Designing a minibinder for a Nocardiopsis SRPBCC family protein

A phenylalanine is the only aromatic residue at this site on an SRPBCC family protein from Nocardiopsis. It sits beside a helical stretch rich in leucine and basic residues, with two loop prolines nearby. All structures and binding effects described here are computed, and none has been measured.

Target sequence: MIHNVHERVVAGTADEVWALLARLGSDDDPVWPKAGGITFRIPEGLRPGAPVLHGPMRYTVDEVEPGRRLSFHPPASRRSPLHRATHGFDLTPAGDGTRVRHTFTARGLRLHLMWALFLGRKHDTTLEALLDAVERGVATV

Starting binder, 71 residues: MARRRGRLDPSTPAGRRELRLLRREARRLVKRLRGLDEDDVDFIFDFARRFGSDVPADAIVDELERAVRAQ

Each variant is made from the incumbent, the best design so far, and compared with it. Changes always refer to the binder. The first incumbent is the starting design, which cannot be placed reliably on the target.

Variant 1. Problem: What does Phe47Tyr + Phe51Lys do in helix 2? Solution: It comes out behind in the prediction. Adding a hydroxyl and replacing a ring with a charge leaves the binding mode unresolved, so contacts cannot explain the decline.

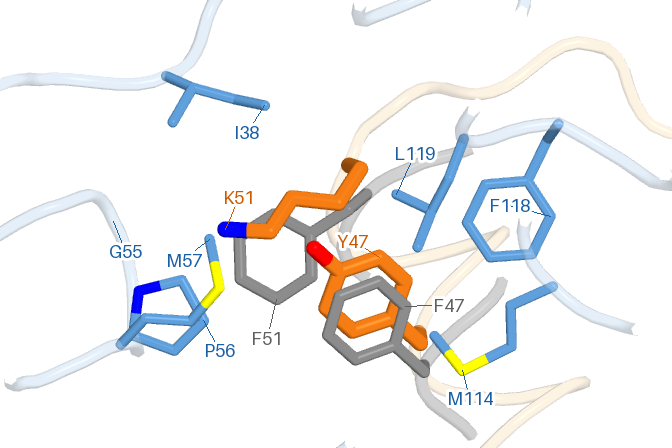
Phe47Tyr + Phe51Lys near target Pro56, Met114 and Phe118, with old side chains gray, new ones orange and target residues blue. Each close-up shows one of several predicted models, with close polar atoms joined by dashes; the text follows the consensus of the predictions, so the two can differ.

Variant 2. Problem: How does the loop change Leu36Asp fare? Solution: It is predicted to be harmful. A hydrophobic side chain becomes a carboxylate, but neither design docks convincingly enough to show why that matters.

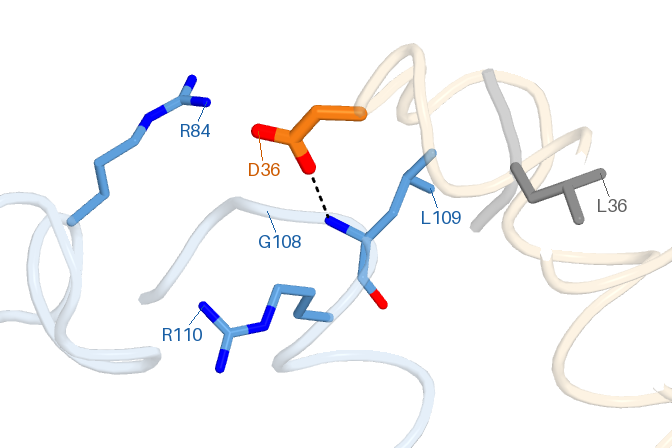
Leu36Asp near target Leu109 and Arg110, with the old binder laid onto the new pose.

Variant 3. Problem: What follows from Arg34Trp + Phe43Asp + Glu63Asp, in a loop, helix 2 and helix 3, respectively? Solution: The variant falls behind in the prediction. Its placement remains uncertain, and the three effects cannot be separated.

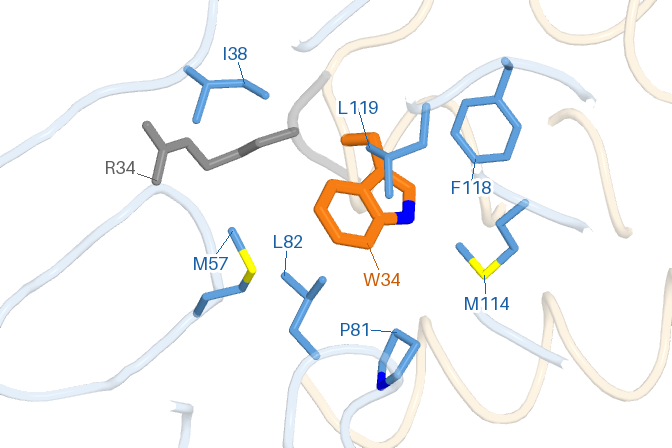
Arg34Trp near target Met57, Pro81 and Phe118, with the old binder laid onto the new pose.

Variant 4. Problem: What is the effect of Leu64Phe in helix 3? Solution: It is predicted to be helpful and becomes the incumbent. A defined binding mode emerges, with Phe64 against target Leu113. The broader ring plausibly covers this hydrophobic spot better, or steadies the binder's helices.

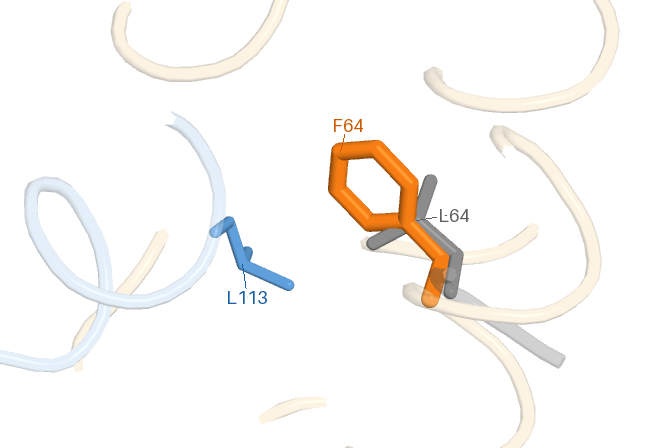
Leu64Phe beside target Leu113.

Variant 5. Problem: How does Ala59Leu, also in helix 3, compare? Solution: It is predicted to be harmless but no better, so the incumbent stays. Ala59 only grazes target Leu117, and the larger leucine finds no lasting partner.

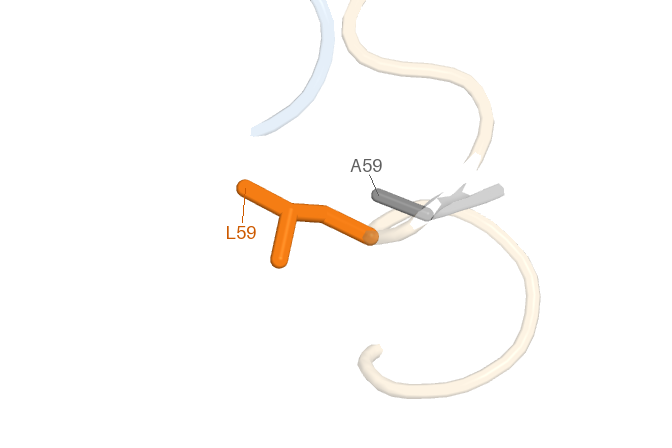
Ala59Leu, with no target residue close enough to draw.

Variant 6. Problem: What happens with Asp40Gln + Ala67Leu, in helices 2 and 3? Solution: The pair is predicted to be very harmful. Asp40 forms a salt bridge with target Arg110, which neutral glutamine cannot reproduce, while Ala67 brushes target Leu109. Either lost charge or added bulk could explain why the pose becomes unreliable.

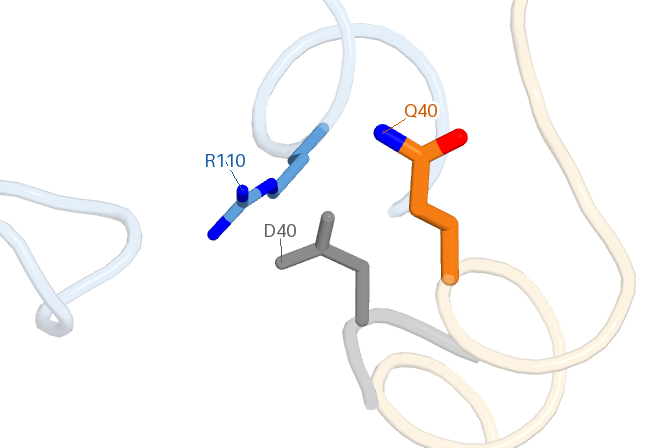
Asp40Gln beside target Arg110.

Variant 7. Problem: Where does Leu36Tyr + Phe51Ile + Pro56Met leave the design? Solution: It ends up behind in the prediction, without a clear binding mode. In the incumbent, loop residue Leu36 lies against target Leu109 and Arg110, and Phe51 of helix 2 covers target Ile38 and Pro56. The binder's own Pro56, in a loop, skims target Leu117 and Arg121. Altered packing or a looser loop may be responsible.

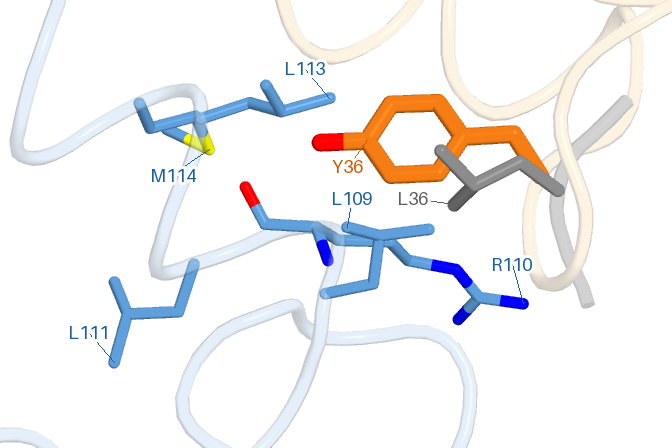
Leu36Tyr near target Leu109, Arg110 and Leu113.

Variant 8. Problem: What does Ile44Ala do in helix 2? Solution: This change is predicted to be harmful. Ile44 rests on target Arg110 and Met114, and with alanine the docking becomes uncertain. A methyl group is probably too short to fill that space.

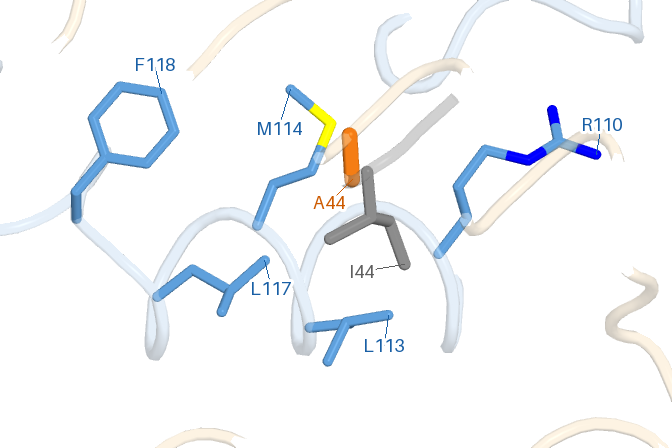
Ile44Ala near target Arg110, Leu113 and Met114.

Variant 9. Problem: How does Leu36Ile fare in the loop before helix 2? Solution: The prediction is essentially level, making the change harmless, and it is not kept. Isoleucine retains both partners, target Leu109 and Arg110, suggesting that hydrophobic size matters more here than branching.

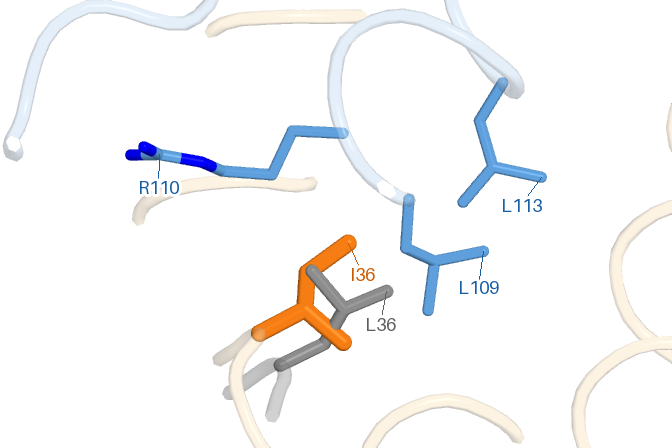
Leu36Ile beside target Leu109 and Arg110.

Variant 10. Problem: What comes of Phe43Leu + Phe51Glu + Glu63Arg, across helices 2 and 3? Solution: It comes out far behind in the prediction and no longer docks reliably. The incumbent sets Phe43 on target Pro81 and Met114, Phe51 on Ile38 and Pro56, and Glu63 on Leu117. Removing two rings from hydrophobic surfaces is a likely cost, as is bringing arginine to a basic site.

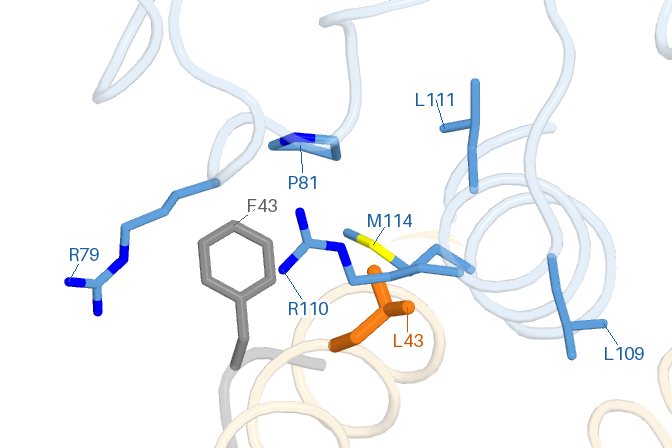
Phe43Leu near target Pro81 and Met114, with the variant laid onto the earlier design's pose.

Variant 11. Problem: How does helix 2 respond to Asp40Glu + Ile44Asp + Phe47Leu? Solution: The combination is predicted to be severely harmful, leaving no trustworthy pose. It lengthens the acid paired with target Arg110, puts charge where Ile44 meets target Met114, and removes a ring touching target Pro56, Met114, Phe118 and Leu119. Any of these could contribute.

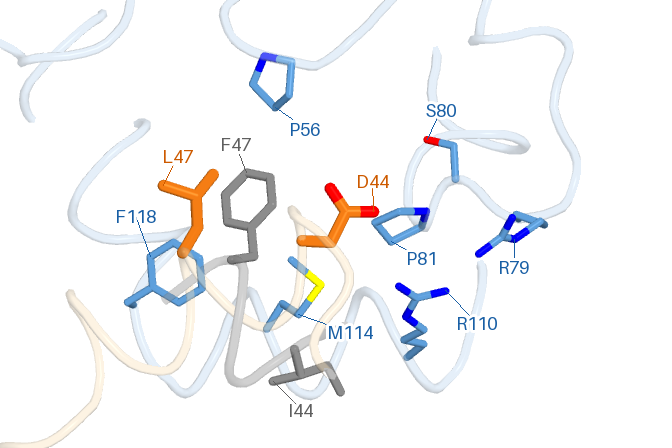
Phe47Leu + Ile44Asp near target Pro56, Arg110, Met114 and Phe118.

Variant 12. Problem: What does Phe47Tyr do alone? Solution: It comes out ahead in the prediction and becomes the incumbent. The ring keeps target Met114, Phe118 and Leu119 but leaves Pro56. Binder Ile44 trades target Arg110 for Phe118, and binder Val55 gains Leu117, so the benefit may lie in a resettled interface. Variant 1 paired this change with Phe51Lys, which casts suspicion on the lysine, although that background lacked Phe64.

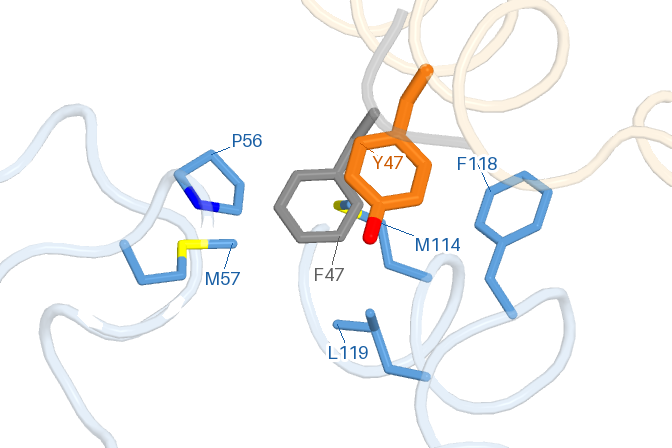
Phe47Tyr near target Met114, Phe118 and Leu119.

Variant 13. Problem: What is the result of Ala67Pro in helix 3? Solution: It is predicted to be very harmful. Ala67 lightly touches target Leu109 and Leu113, whereas the variant cannot be placed with confidence. Proline lacks a backbone NH and probably distorts the helix that also carries Phe64.

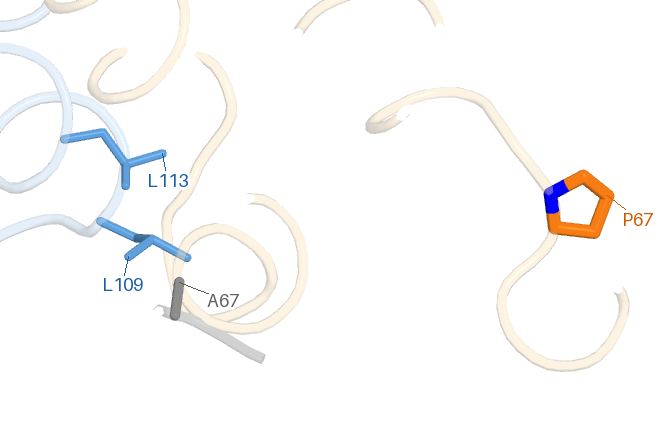
Ala67Pro near target Leu109 and Leu113, with the variant laid onto the earlier design's pose.

Variant 14. Problem: How do two loop changes and one in helix 3, Leu33Trp + Leu36Arg + Phe64Gln, compare? Solution: Together they fall far behind in the prediction. The binder adopts a different pose, where Trp33 adds target His112 and Leu113 to the old Leu109 contact. Arg36 and Gln64, however, make no stable contact. The extra tryptophan packing apparently cannot offset losing the grip of Leu36 on Leu109 and Arg110 and of Phe64 on Leu113.

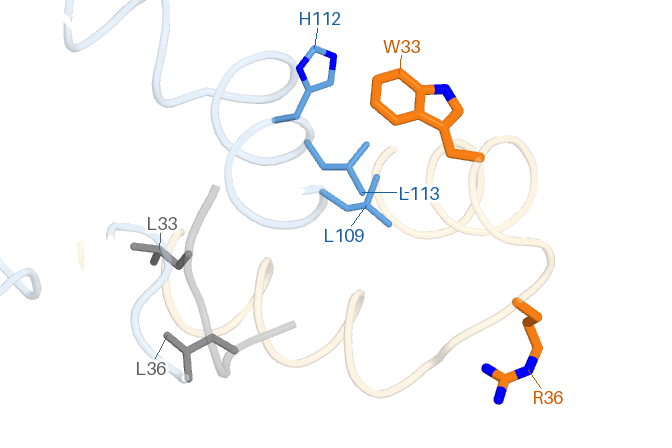
Leu33Trp + Leu36Arg near target Leu109, His112 and Leu113, with the old binder laid onto the new pose.

Variant 15. Problem: What does Ser53Val + Asp58Glu + Ala59Leu do, in the loop after helix 2 and in helix 3? Solution: The set is predicted to be helpful, and all three changes carry forward. Val53 reaches target Phe118, where serine had no steady partner, and Leu59 now lies against target Leu117. Position 58 stays out of the interface. Binder Phe43 and Ile44 gain target Arg110 and Tyr47 gains Pro81, while Ile44 loses Phe118 and Tyr47 loses Leu119. Wider hydrophobic coverage may explain the gain, but no single change can be credited.

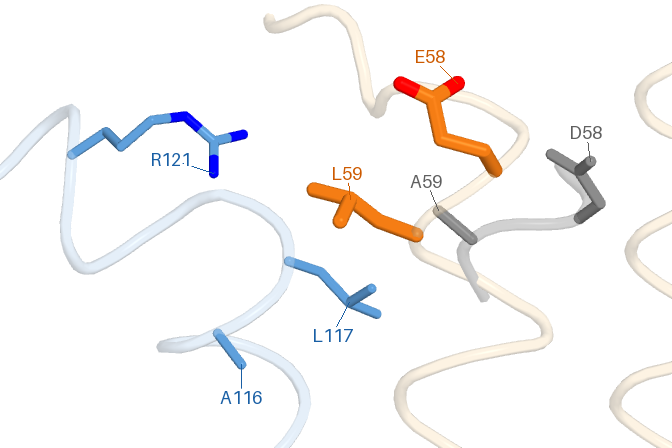
Ala59Leu + Asp58Glu near target Ala116, Leu117 and Arg121.

Variant 16. Problem: What happens with Ala48Leu + Leu59Phe, in helices 2 and 3? Solution: This pair comes out behind in the prediction. The larger residues keep their respective target partners, Phe118 and Leu117, but binder Phe43 and Ile44 lose Arg110, and Ile44 also loses Leu113. The added bulk may lever helix 2 away.

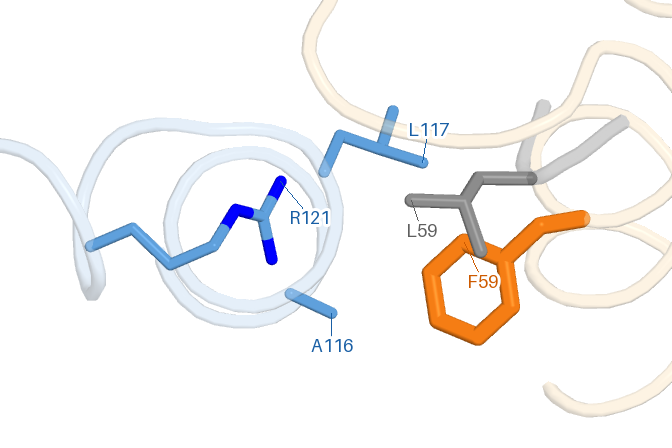
Leu59Phe near target Ala116, Leu117 and Arg121.

Variant 17. Problem: What is the effect of Leu21Arg + Arg23Met in helix 1? Solution: The pair comes out far ahead in the prediction and becomes the incumbent. Neither position contacts the target steadily before or after, so contacts do not explain the gain. An effect on the binder's own fold is possible.

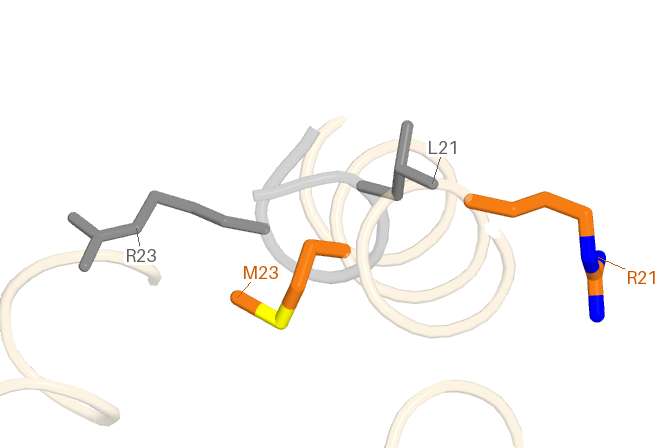
Leu21Arg + Arg23Met, with no target residue close enough to draw.

Variant 18. Problem: How does Asp40Asn + Tyr47Phe + Phe64Leu fare, across helices 2 and 3? Solution: It is predicted to be strongly harmful. Asn40 loses the salt bridge and only grazes target Arg110. Phe47 keeps the packing on target Pro56, Met57, Pro81 and Met114, but lacks the hydrogen bond that Tyr47 makes to the Pro56 backbone in the incumbent. Leu64 still meets target Leu113. Binder Phe51 gains Phe118 and Leu59 and Ile60 pick up Leu117, while Glu63 loses Ala116. The added packing seemingly cannot replace the polar links, though the smaller residue at 64 may also matter.

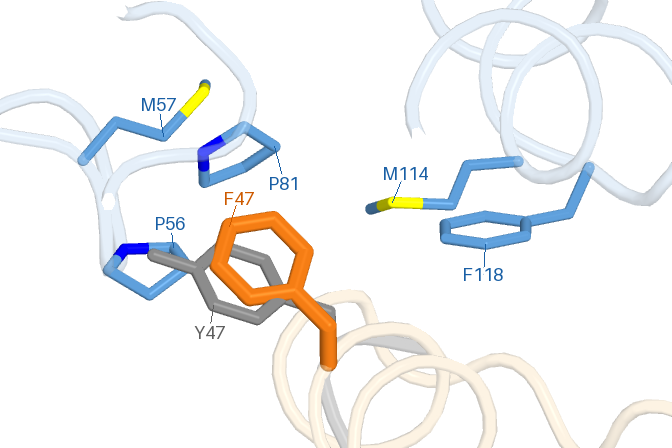
Tyr47Phe near target Pro56, Met57, Pro81 and Met114.

The best design is variant 17, which has a confidently modelled interface and comes out far ahead of the start in the prediction. It carries Leu21Arg + Arg23Met + Phe47Tyr + Ser53Val + Asp58Glu + Ala59Leu + Phe64Phe's parent change, Leu64Phe.

Final sequence: MARRRGRLDPSTPAGRRELRRLMREARRLVKRLRGLDEDDVDFIFDYARRFGVDVPAELIVDEFERAVRAQ

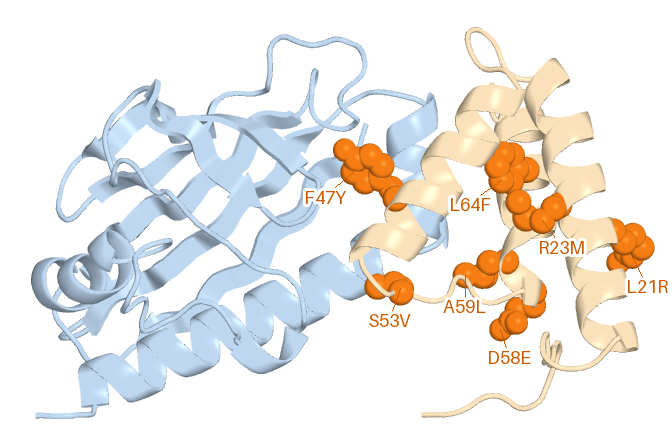
The final complex, with the target pale blue, the binder pale orange and side chains that differ from the start as orange spheres.

Against this target, the predictions favor a broad hydrophobic face with two polar anchors: Asp40, paired with target Arg110, and Tyr47, hydrogen-bonded to the backbone of target Pro56. Single changes support tyrosine at 47, phenylalanine at 64 over target Leu113, a hydrophobic residue larger than alanine at 44, and leucine or isoleucine at 36 by target Leu109.

Evidence for the rest comes from combined changes. It favors keeping aspartate at 40, rings at 43 and 51 against the target's prolines and methionines, valine at 53 and alanine at 48 beside target Phe118, and Arg21 with Met23 away from the interface. The predictions discourage charged replacements at 36, 43, 44 and 51, neutralizing Asp40, enlarging 48 and 59 together, and placing proline at 67.